# A nanobody against a bacterial GIY-YIG domain protein

The target is a bacterial GIY-YIG domain-containing protein, possibly a single domain of a longer chain. Its binding site combines an exposed β-strand with neighboring helices, and offers aromatic and aliphatic surfaces interspersed with charged side chains.

Target sequence: MKGYVYILASKRNGTLYTGVTRDLPRRLLEHQNDLTPGFTSRYGVKTLVWFEEFDLLTSAITREKTMKKWPRKWKLNLIEELNPEWEDISHHLHGL

Starting nanobody: ELQLVESGGGLVQAGGSLTVSCAASGRVSDIIAMGWSRQAPGKERELVAGIFRNGITGYADSVKGRFTISRDNAKNTLYLQMNSLKPEDTAMYYCAAELVQVSRSGLRFPRQYWGQGTQVTVSG

Backbone model:
């Protein structure tokens, strides 16, 4: 029943995409393989740079709706707090 | 573990002021952000205000200019000063914190924790 909110980026300080899922590794594979046409595939926004874990998917959904309305500066602060180098953290997901 | 305990709620007249507090204990050094959300009966929980570890703050449009979020790092206590209260502000107010977790592979990532809430009722 856990949920995840995540941010994809095209590059450092690049185009951002905010998403929500109960299965972050699977959802990321879908983005990386262009299995879900849309914004991320159109703009090449595929690098996982940030995520947050929630005990309930419903909490994650609420959070994601809120974050989509946030100023860009707030999203940048989230990324840079724990990932200042904008590294692709997708290889760490197997520990979830 | 992290514990969040809200206090300071109560009944207040429209136009009045109230401060709610959230005391954090336990793994407080791992907190990177805190905030207040509220939920009125029959409505979705909504973010009211947030504050990052570096001091950056943000507010919902509905409370901007009336509410002030602050944090006393020495006491590990989050505050929400609410002025010019309206009946529409009536809700359960919840404290939340973003706590750093470490995965088995060593990745640091946040996880959200909530307090129990404190009721604010604004009569008009």
């Amino acid at each position: 029943m856990k949920g995840y909110v995540y941010i994809l980026a095209s590059k450092r300080n690049g185009t951002l995409y905010t998403g929500v899922t109960r299965d972050l590794p699977r959802r990321l594979l879908e983005h990386q393989n262009d299995l879900t046409p849309g914004f991320t595939s159109r703009y090449g926004v595929k690098t996982l740079v940030w995520f947050e874990e929630f005990d309930l998917l419903t909490s994650a959904i609420t959070r994601e709706k809120t974050m989509k309305k946030w100023p860009r500066k707030w999203k940048l602060n989230l990324i840079e707090e724990l990932n200042p180098e904008w590294e692709d953290i997708s290889h760490h997901l197997h520990g979830l | 573990e992290l514990q969040l305990v809200e206090s300071g709620g109560g009944l207040v007249q429209a136009g009045g002021s109230l401060t709610v507090s959230c005391a954090a204990s336990g793994r407080v050094s791992d907190i990177i952000a805190m905030g207040w959300s509220r939920q009125a009966p029959g409505k979705e929980r909504e973010l009211v205000a947030g504050i990052f570890r570096n001091g950056i703050t943000g507010y919902a449009d509905s409370v901007k200019g009336r509410f002030t979020i602050s944090r006393d790092n020495a006491k590990n206590t989050l505050y929400l000063q609410m002025n010019s209260l309206k009946p529409e502000d009536t809700a359960m107010y919840y404290c939340a914190a973003e706590l750093v977790q470490v995965s088995r592979s060593g990745l640091r990532f946040p996880r959200q924790y909530w307090g129990q809430g404190t009721q604010v009722t604004v009569s008009g």

Residues are numbered sequentially along each chain, without an antibody numbering scheme. Every structure and outcome described here is computed, and none is measured.

In the starting model, the nanobody's CDR3 runs along the target strand from Trp50 to Phe54 and also reaches target Arg63, Ile89 and His92. CDR1 and CDR2 meet the target's helical surface from Trp74 to Leu82, while framework Leu47 rests against target Thr66 and Trp70. Each trial mutates the best design so far, called the parent, and is compared with it.

## CDR3 along the target strand

Trial 1 makes R108P, replacing a binder arginine that only grazes target Leu82. The variant scores below the parent. Proline keeps the marginal contact, and binder Arg104 now meets target Gly95. These contacts do not explain the loss, though proline may restrict the loop's backbone unfavorably.

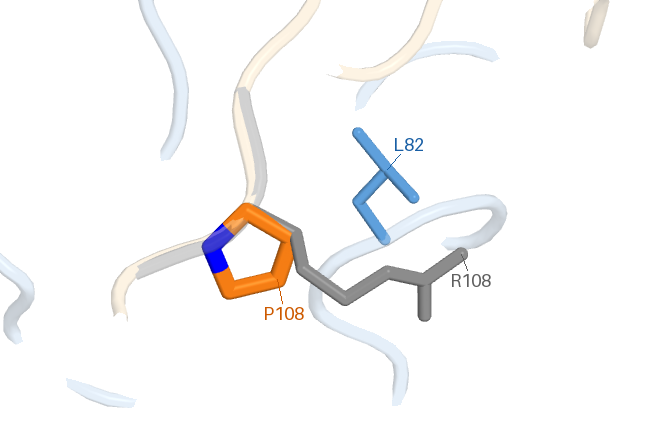
R108P beside target Leu82, with the old side chain in gray, the new one in orange and the target's residues in blue. Here and below, any dashes link polar atoms that lie close in one sampled model; only those that persist from model to model count as bonds in the text.

In trial 2, P110A changes a proline that lies against target Trp50, Phe51 and Glu52 and pairs its backbone with that of Glu53. Predicted affinity increases, and this design becomes the parent. Ala110 keeps the Glu53 pairing and adds a backbone hydrogen bond with target Phe51. Binder Gln112 gains a hydrogen bond to target Glu52, while binder Asn54 and Ser105 lose theirs. Alanine has the backbone NH that proline lacks, which probably lets CDR3 pair more fully with the strand.

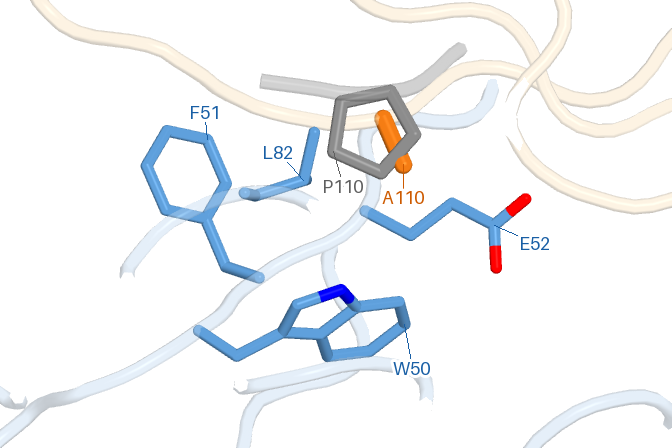
P110A with target Trp50, Phe51, Glu52 and Leu82.

Trial 3, F109Y, adds a hydroxyl to the ring that sits on target Phe51 and Glu53. The variant scores level with the parent, which is retained. Tyrosine holds the same contacts and reaches target Leu96, and binder Ser105 meets target His94. The hydroxyl seems to fit without contributing much.

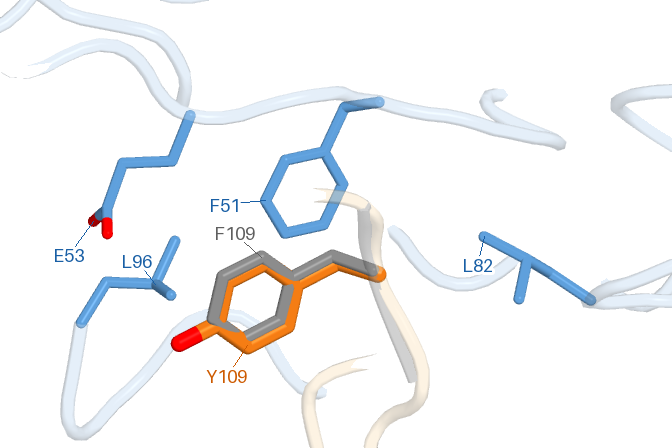
F109Y with target Phe51, Glu53, Leu82 and Leu96.

Trial 4 tests L107V, shortening a leucine nestled among target Phe51, Ile89, His92 and Leu93. Predicted affinity is essentially unchanged, and leucine stays. Valine reaches only Ile89 and His92, which suggests that partial coverage of this patch is enough.

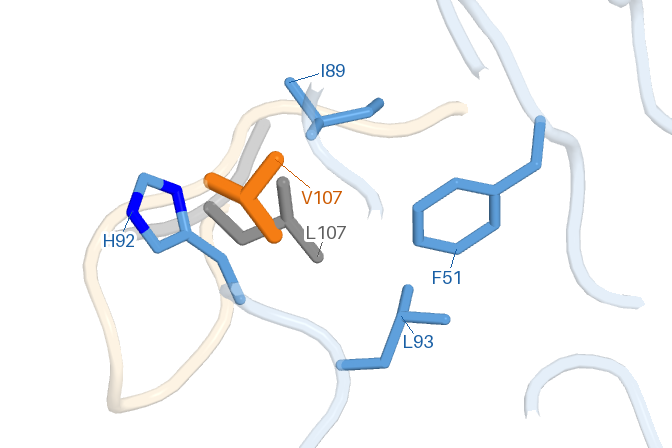
L107V with target Phe51, Ile89, His92 and Leu93.

In trial 5, F109M replaces the ring on target Phe51 and Glu53 with a flexible chain. The calculation disfavors it. Methionine keeps only Phe51. Despite gains at binder Ser105 and Arg108, the neighboring Ala110 loses its packing on target Trp50 and Glu52 and its backbone bond with Phe51. An aromatic ring at 109 may therefore help seat this stretch against the strand.

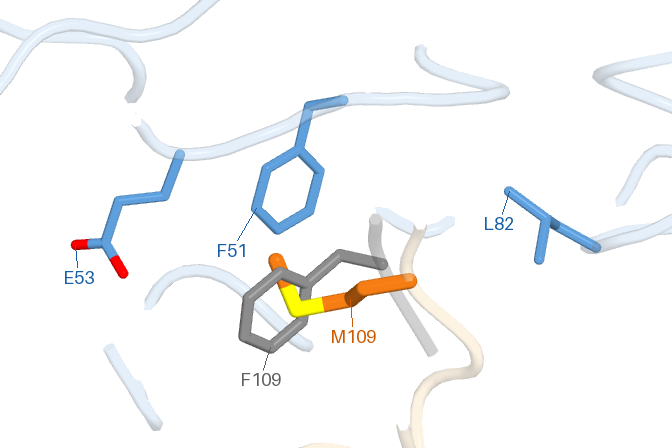
F109M with target Phe51, Glu53 and Leu82.

## The helical face and the first half of CDR3

Trial 6 introduces I32R in CDR1, where isoleucine leans on target Glu81 and Leu82. Predicted affinity decreases sharply. Arginine forms salt bridges with target Glu52 and Glu81 and touches Leu78, but also approaches the positive Arg63. The nanobody shifts, gaining some CDR2 contacts while binder Arg53, Val100 and Leu107 lose hold of target Glu81, Leu82 and Ile89, respectively. A long, charged side chain apparently fits here only by disturbing the rest of the interface.

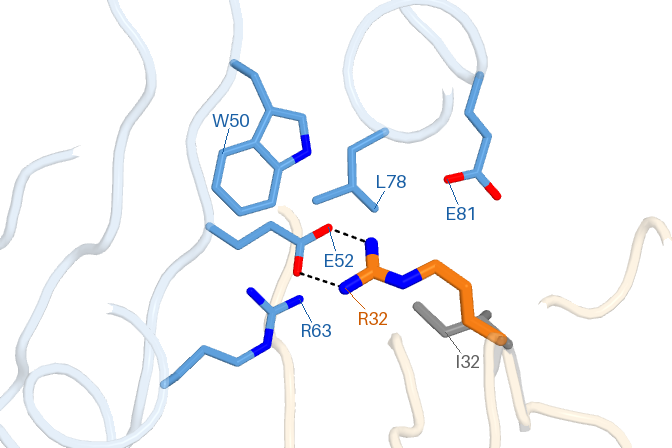
I32R with target Trp50, Glu52, Arg63, Leu78 and Glu81, with the old binder superimposed on the new pose.

Trial 7, R53Y, replaces the CDR2 arginine that forms a salt bridge with target Glu81. The mutation is predicted to diminish binding. Tyrosine only brushes Glu81, and the lost charge pairing probably outweighs a new contact between binder Arg108 and target Leu82.

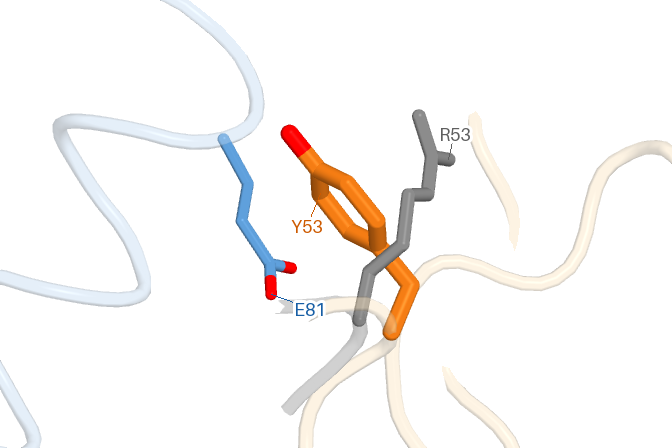
R53Y with target Glu81.

Trial 8 combines R53G/E98M. Binder Arg53 pairs with target Glu81, while binder Glu98 pairs with target Arg63 but lies near the negative Glu52. The variant scores about the same as the parent and is not adopted. Gly53 has no stable contact, and Met98 settles against target Trp50, Glu52 and Leu78. Binder Asn54 regains its hydrogen bond to target Asn77, and binder Gln112 loses its bond to Glu52. A gain at 98 may offset a loss at 53, but neither mutation is tested alone.

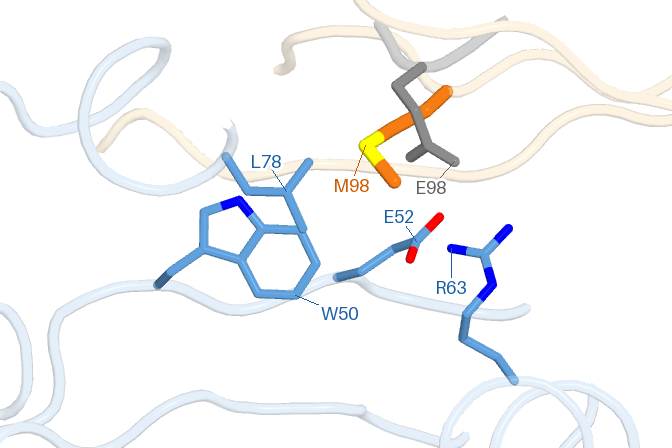
E98M with target Trp50, Glu52, Arg63 and Leu78.

In trial 9, R104Y alters a CDR3 residue with no consistent partner on the target. The calculation is indifferent, so arginine remains. Tyrosine just skims target Gly95, suggesting that this position is peripheral.

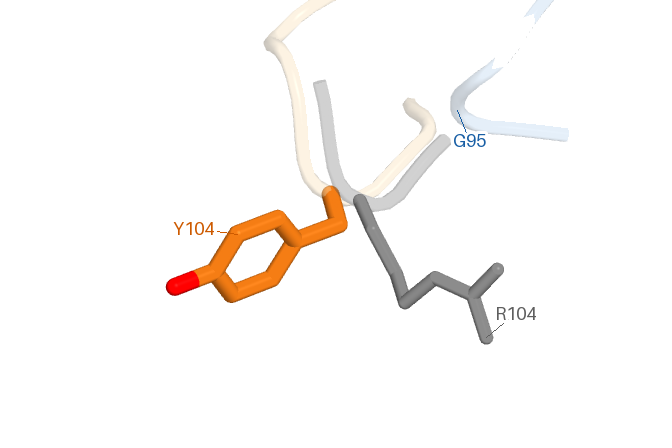
R104Y with target Gly95.

Trial 10 makes F52S/R53A. Binder Phe52 covers target Trp74, Asn77 and Leu78, and Arg53 supplies the salt bridge to target Glu81. The pair scores far below the parent. Binder Ser52 and Asn54 hydrogen-bond to Asn77 and binder Ile56 meets Trp74, but Ala53 hardly reaches Glu81. These new contacts seem a poor exchange for aromatic packing and a salt bridge, although each mutation's share of the loss is unknown.

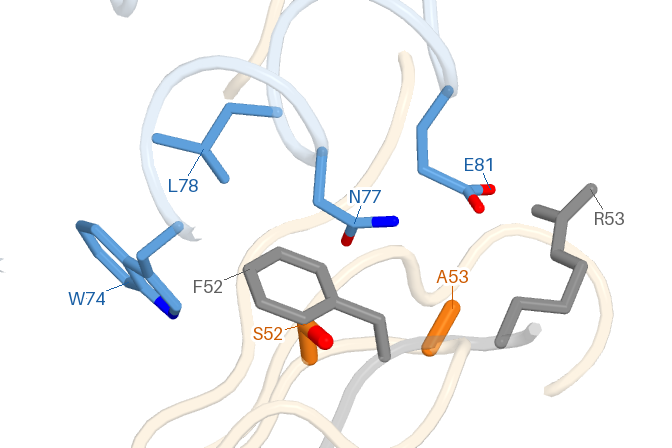
F52S/R53A with target Trp74, Asn77, Leu78 and Glu81.

Trial 11 makes E98T/V100K, changing the glutamate near target Arg63 and Glu52 and the valine that rests on target Leu82. The pair is predicted to boost binding and joins P110A in the new parent. Thr98 hydrogen-bonds to Arg63 and Lys100 maintains the Leu82 contact, while binder Gln112 loses its backbone bond to Glu52. Plausibly, threonine engages Arg63 without repelling Glu52, and lysine brings positive charge to an acidic neighborhood. The gain cannot be assigned to either alone.

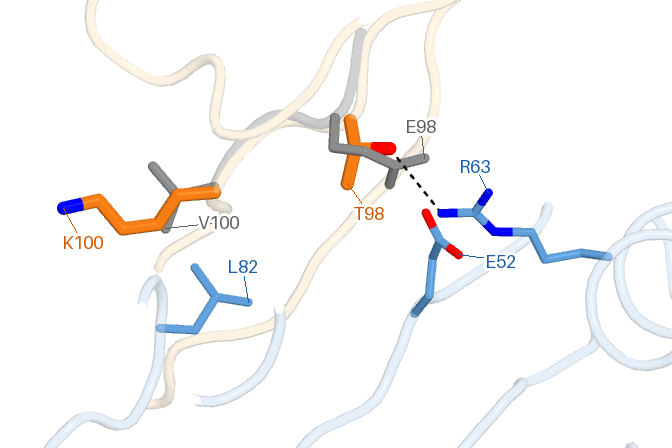
E98T/V100K with target Glu52, Arg63 and Leu82.

Trial 12 tests F52L/N54F. In the current parent, binder Phe52 lies on target Trp74, Asn77 and Leu78, and binder Asn54 hydrogen-bonds to Asn77. Predicted affinity decreases. Leu52 no longer reaches Leu78, which binder Ile32 now touches, and Phe54 makes only glancing contact with target Asn77 and Glu81. The smaller packing surface, the missing hydrogen bond or both could be responsible.

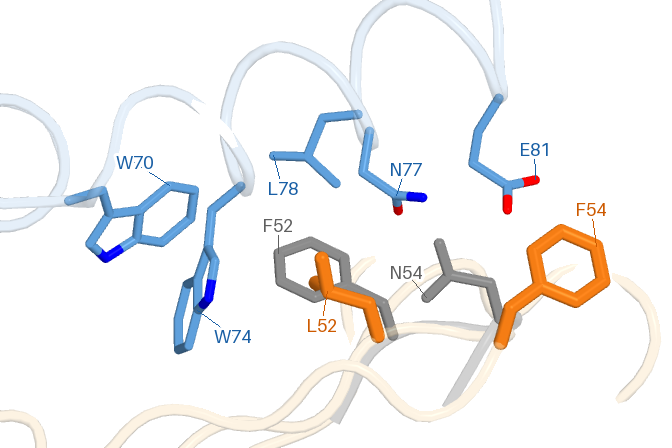
F52L/N54F with target Trp70, Trp74, Asn77, Leu78 and Glu81.

## The strand's acidic end and the surrounding contacts

Trial 13, R111H, changes an arginine that forms salt bridges with target Glu53 and Asp55, close to the positive Lys2. The variant scores below the parent. Histidine hydrogen-bonds to the same acidic residues and lies against target Phe54. Binder Thr98 and Gln112 gain hydrogen bonds to the strand, though Gln112 leaves target Arg63. Histidine is mostly uncharged at neutral pH, so the result suggests that charge matters more here than added hydrogen bonds.

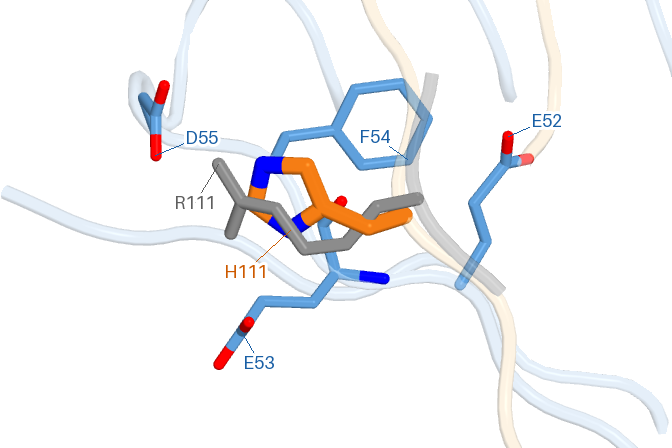
R111H with target Glu52, Glu53, Phe54 and Asp55.

In trial 14, I32V/I56N alters binder Ile32, on target Glu81 and Leu82, and binder Ile56, on target Lys73. Predicted affinity holds about steady, and the parent is kept. Val32 touches only Glu81, and Asn56 trades the Lys73 contact for a hydrogen bond to target Asn77. The changes may each be minor, or they may cancel.

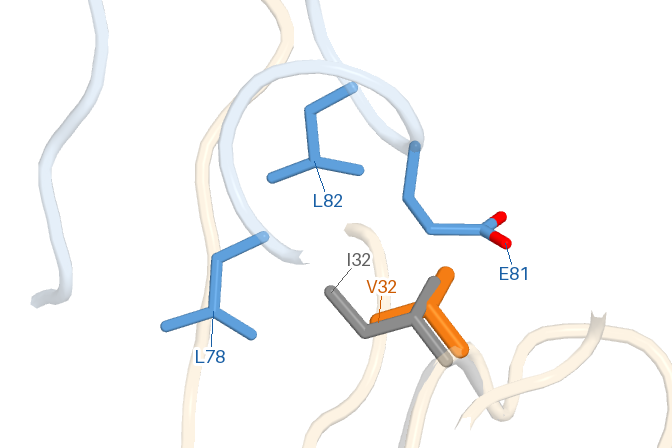
I32V with target Leu78, Glu81 and Leu82.

Trial 15 combines S103V/F109M. Binder Ser103 grazes target Leu96, and binder Phe109 sits on target Phe51 and Glu53. The calculation strongly disfavors the pair. Val103 finds no stable partner, and Met109 contacts target Phe51 and Glu52. Binder Arg104 gains a bond to the backbone of target His92, but binder Phe52 and Arg53 lose packing on the helix, and Thr98 loses its bond to target Arg63. The result agrees with the earlier loss from F109M alone, though S103V or the changed parent may deepen it.

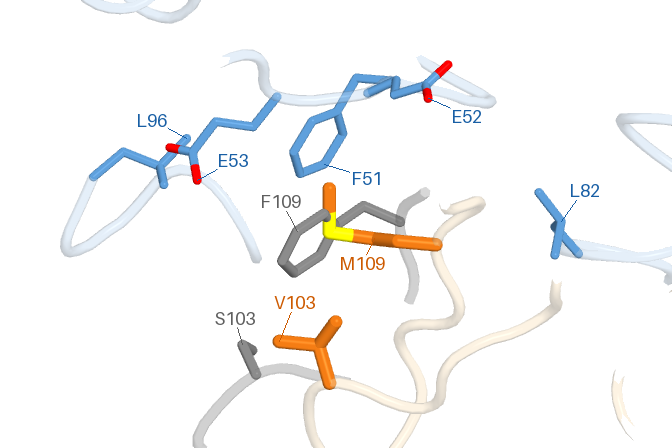
S103V/F109M with target Phe51, Glu52, Glu53, Leu82 and Leu96.

Trial 16, Q112E, puts a negative charge on a side chain that rests against target Arg63. It scores on a par with the parent and is not carried forward. Glutamate forms a salt bridge with Arg63 and touches target Phe54, but also sits near target Glu52. Attraction and repulsion probably balance.

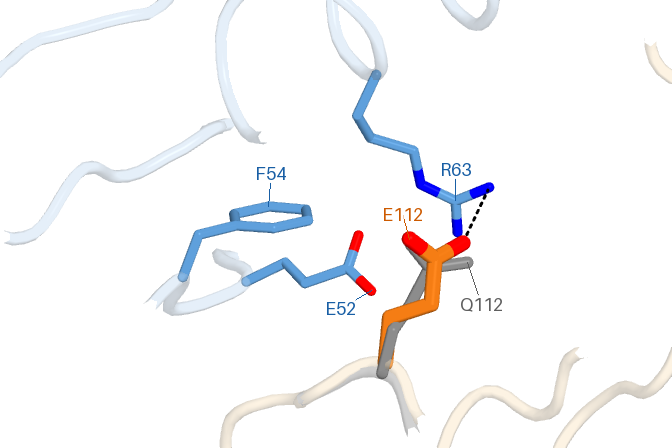
Q112E with target Glu52, Phe54 and Arg63.

Trial 17 makes F52W/R111Y, enlarging the ring on target Trp74, Asn77 and Leu78 and replacing the arginine paired with target Glu53 and Asp55. Predicted affinity decreases steeply. Trp52 reaches target Trp70 but gives up Leu78. Tyr111 contacts Glu53 and hydrogen-bonds to Asp55, without salt bridges. Binder Glu44 gains a salt bridge with target Lys65, and binder Gln112 leaves target Arg63. The lost charge at 111 is a likely contributor, as with histidine, but the bulkier ring at 52 may also cost something.

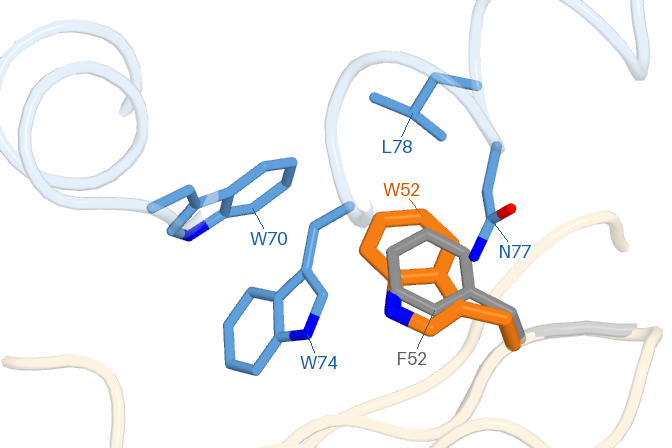
F52W with target Trp70, Trp74, Asn77 and Leu78.

Trial 18 applies F109Y to the current parent, where phenylalanine still lies on target Phe51 and Glu53. The calculation shows no clear preference, and phenylalanine stays. Tyrosine again preserves those contacts and adds target Leu96, supporting the view that the ring is what counts.

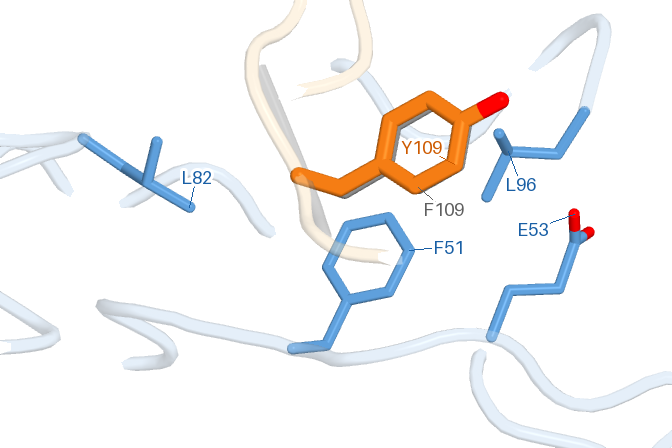
F109Y with target Phe51, Glu53, Leu82 and Leu96.

Trial 19 tests R108W/R111Y. Binder Arg108 now hydrogen-bonds to the backbone of target Leu82, and binder Arg111 pairs with target Glu53 and Asp55. The variant scores far below the parent. The prediction cannot place it reliably on the target, so there are no trustworthy contacts to explain the result. Exchanging positive charges for bulky rings near an acidic surface is one possible cause.

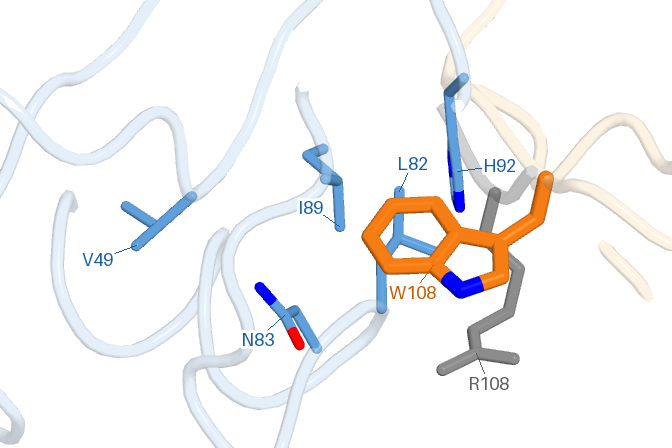
R108W with target Val49, Leu82, Asn83, Ile89 and His92.

## The whole interface

The best design is P110A/E98T/V100K, from trial 11. It scores far above the starting nanobody, and its interface is predicted with confidence.

Final nanobody: ELQLVESGGGLVQAGGSLTVSCAASGRVSDIIAMGWSRQAPGKERELVAGIFRNGITGYADSVKGRFTISRDNAKNTLYLQMNSLKPEDTAMYYCAATLKQVSRSGLRFARQYWGQGTQVTVSG

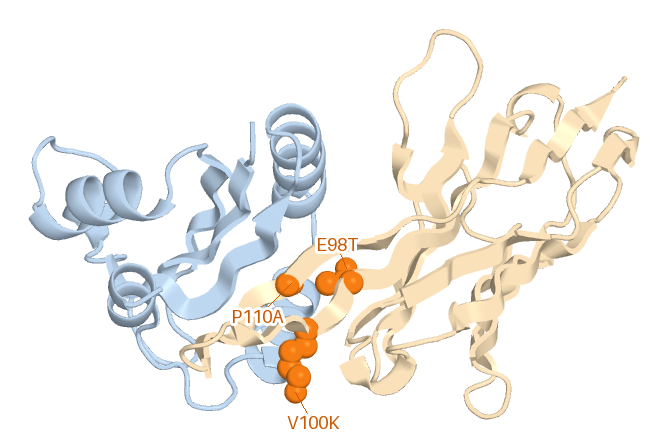
The final complex, with the target in pale blue, the binder in pale orange and the side chains changed by P110A/E98T/V100K as orange spheres.

The predictions favor a CDR3 that pairs backbone to backbone with target Phe51 and Glu53. Alanine at binder position 110 supplies the NH for this, and phenylalanine or tyrosine at 109 appears to support it. Arginine is preferred at 111, facing target Glu53 and Asp55. A neutral hydrogen-bonding threonine at 98, near target Arg63 and Glu52, is favored in combination with lysine at 100.

On the helical face, the predictions favor a compact hydrophobic residue at binder position 32, phenylalanine at 52 over target Trp74 and Leu78, and arginine at 53 against target Glu81. The evidence for Phe52, like that for keeping binder Asn54, comes only from paired mutations. Binder positions 104, 107 and 112 each accept the substitution tried with little predicted change.

The calculations argue against proline at 108 or 110, methionine at 109, arginine at 32, and giving up the positive charge at 111 or, without compensation, at 53. Several disfavored variants gain hydrogen bonds or salt bridges, so any new contact should be weighed against the packing and charge pairing it displaces.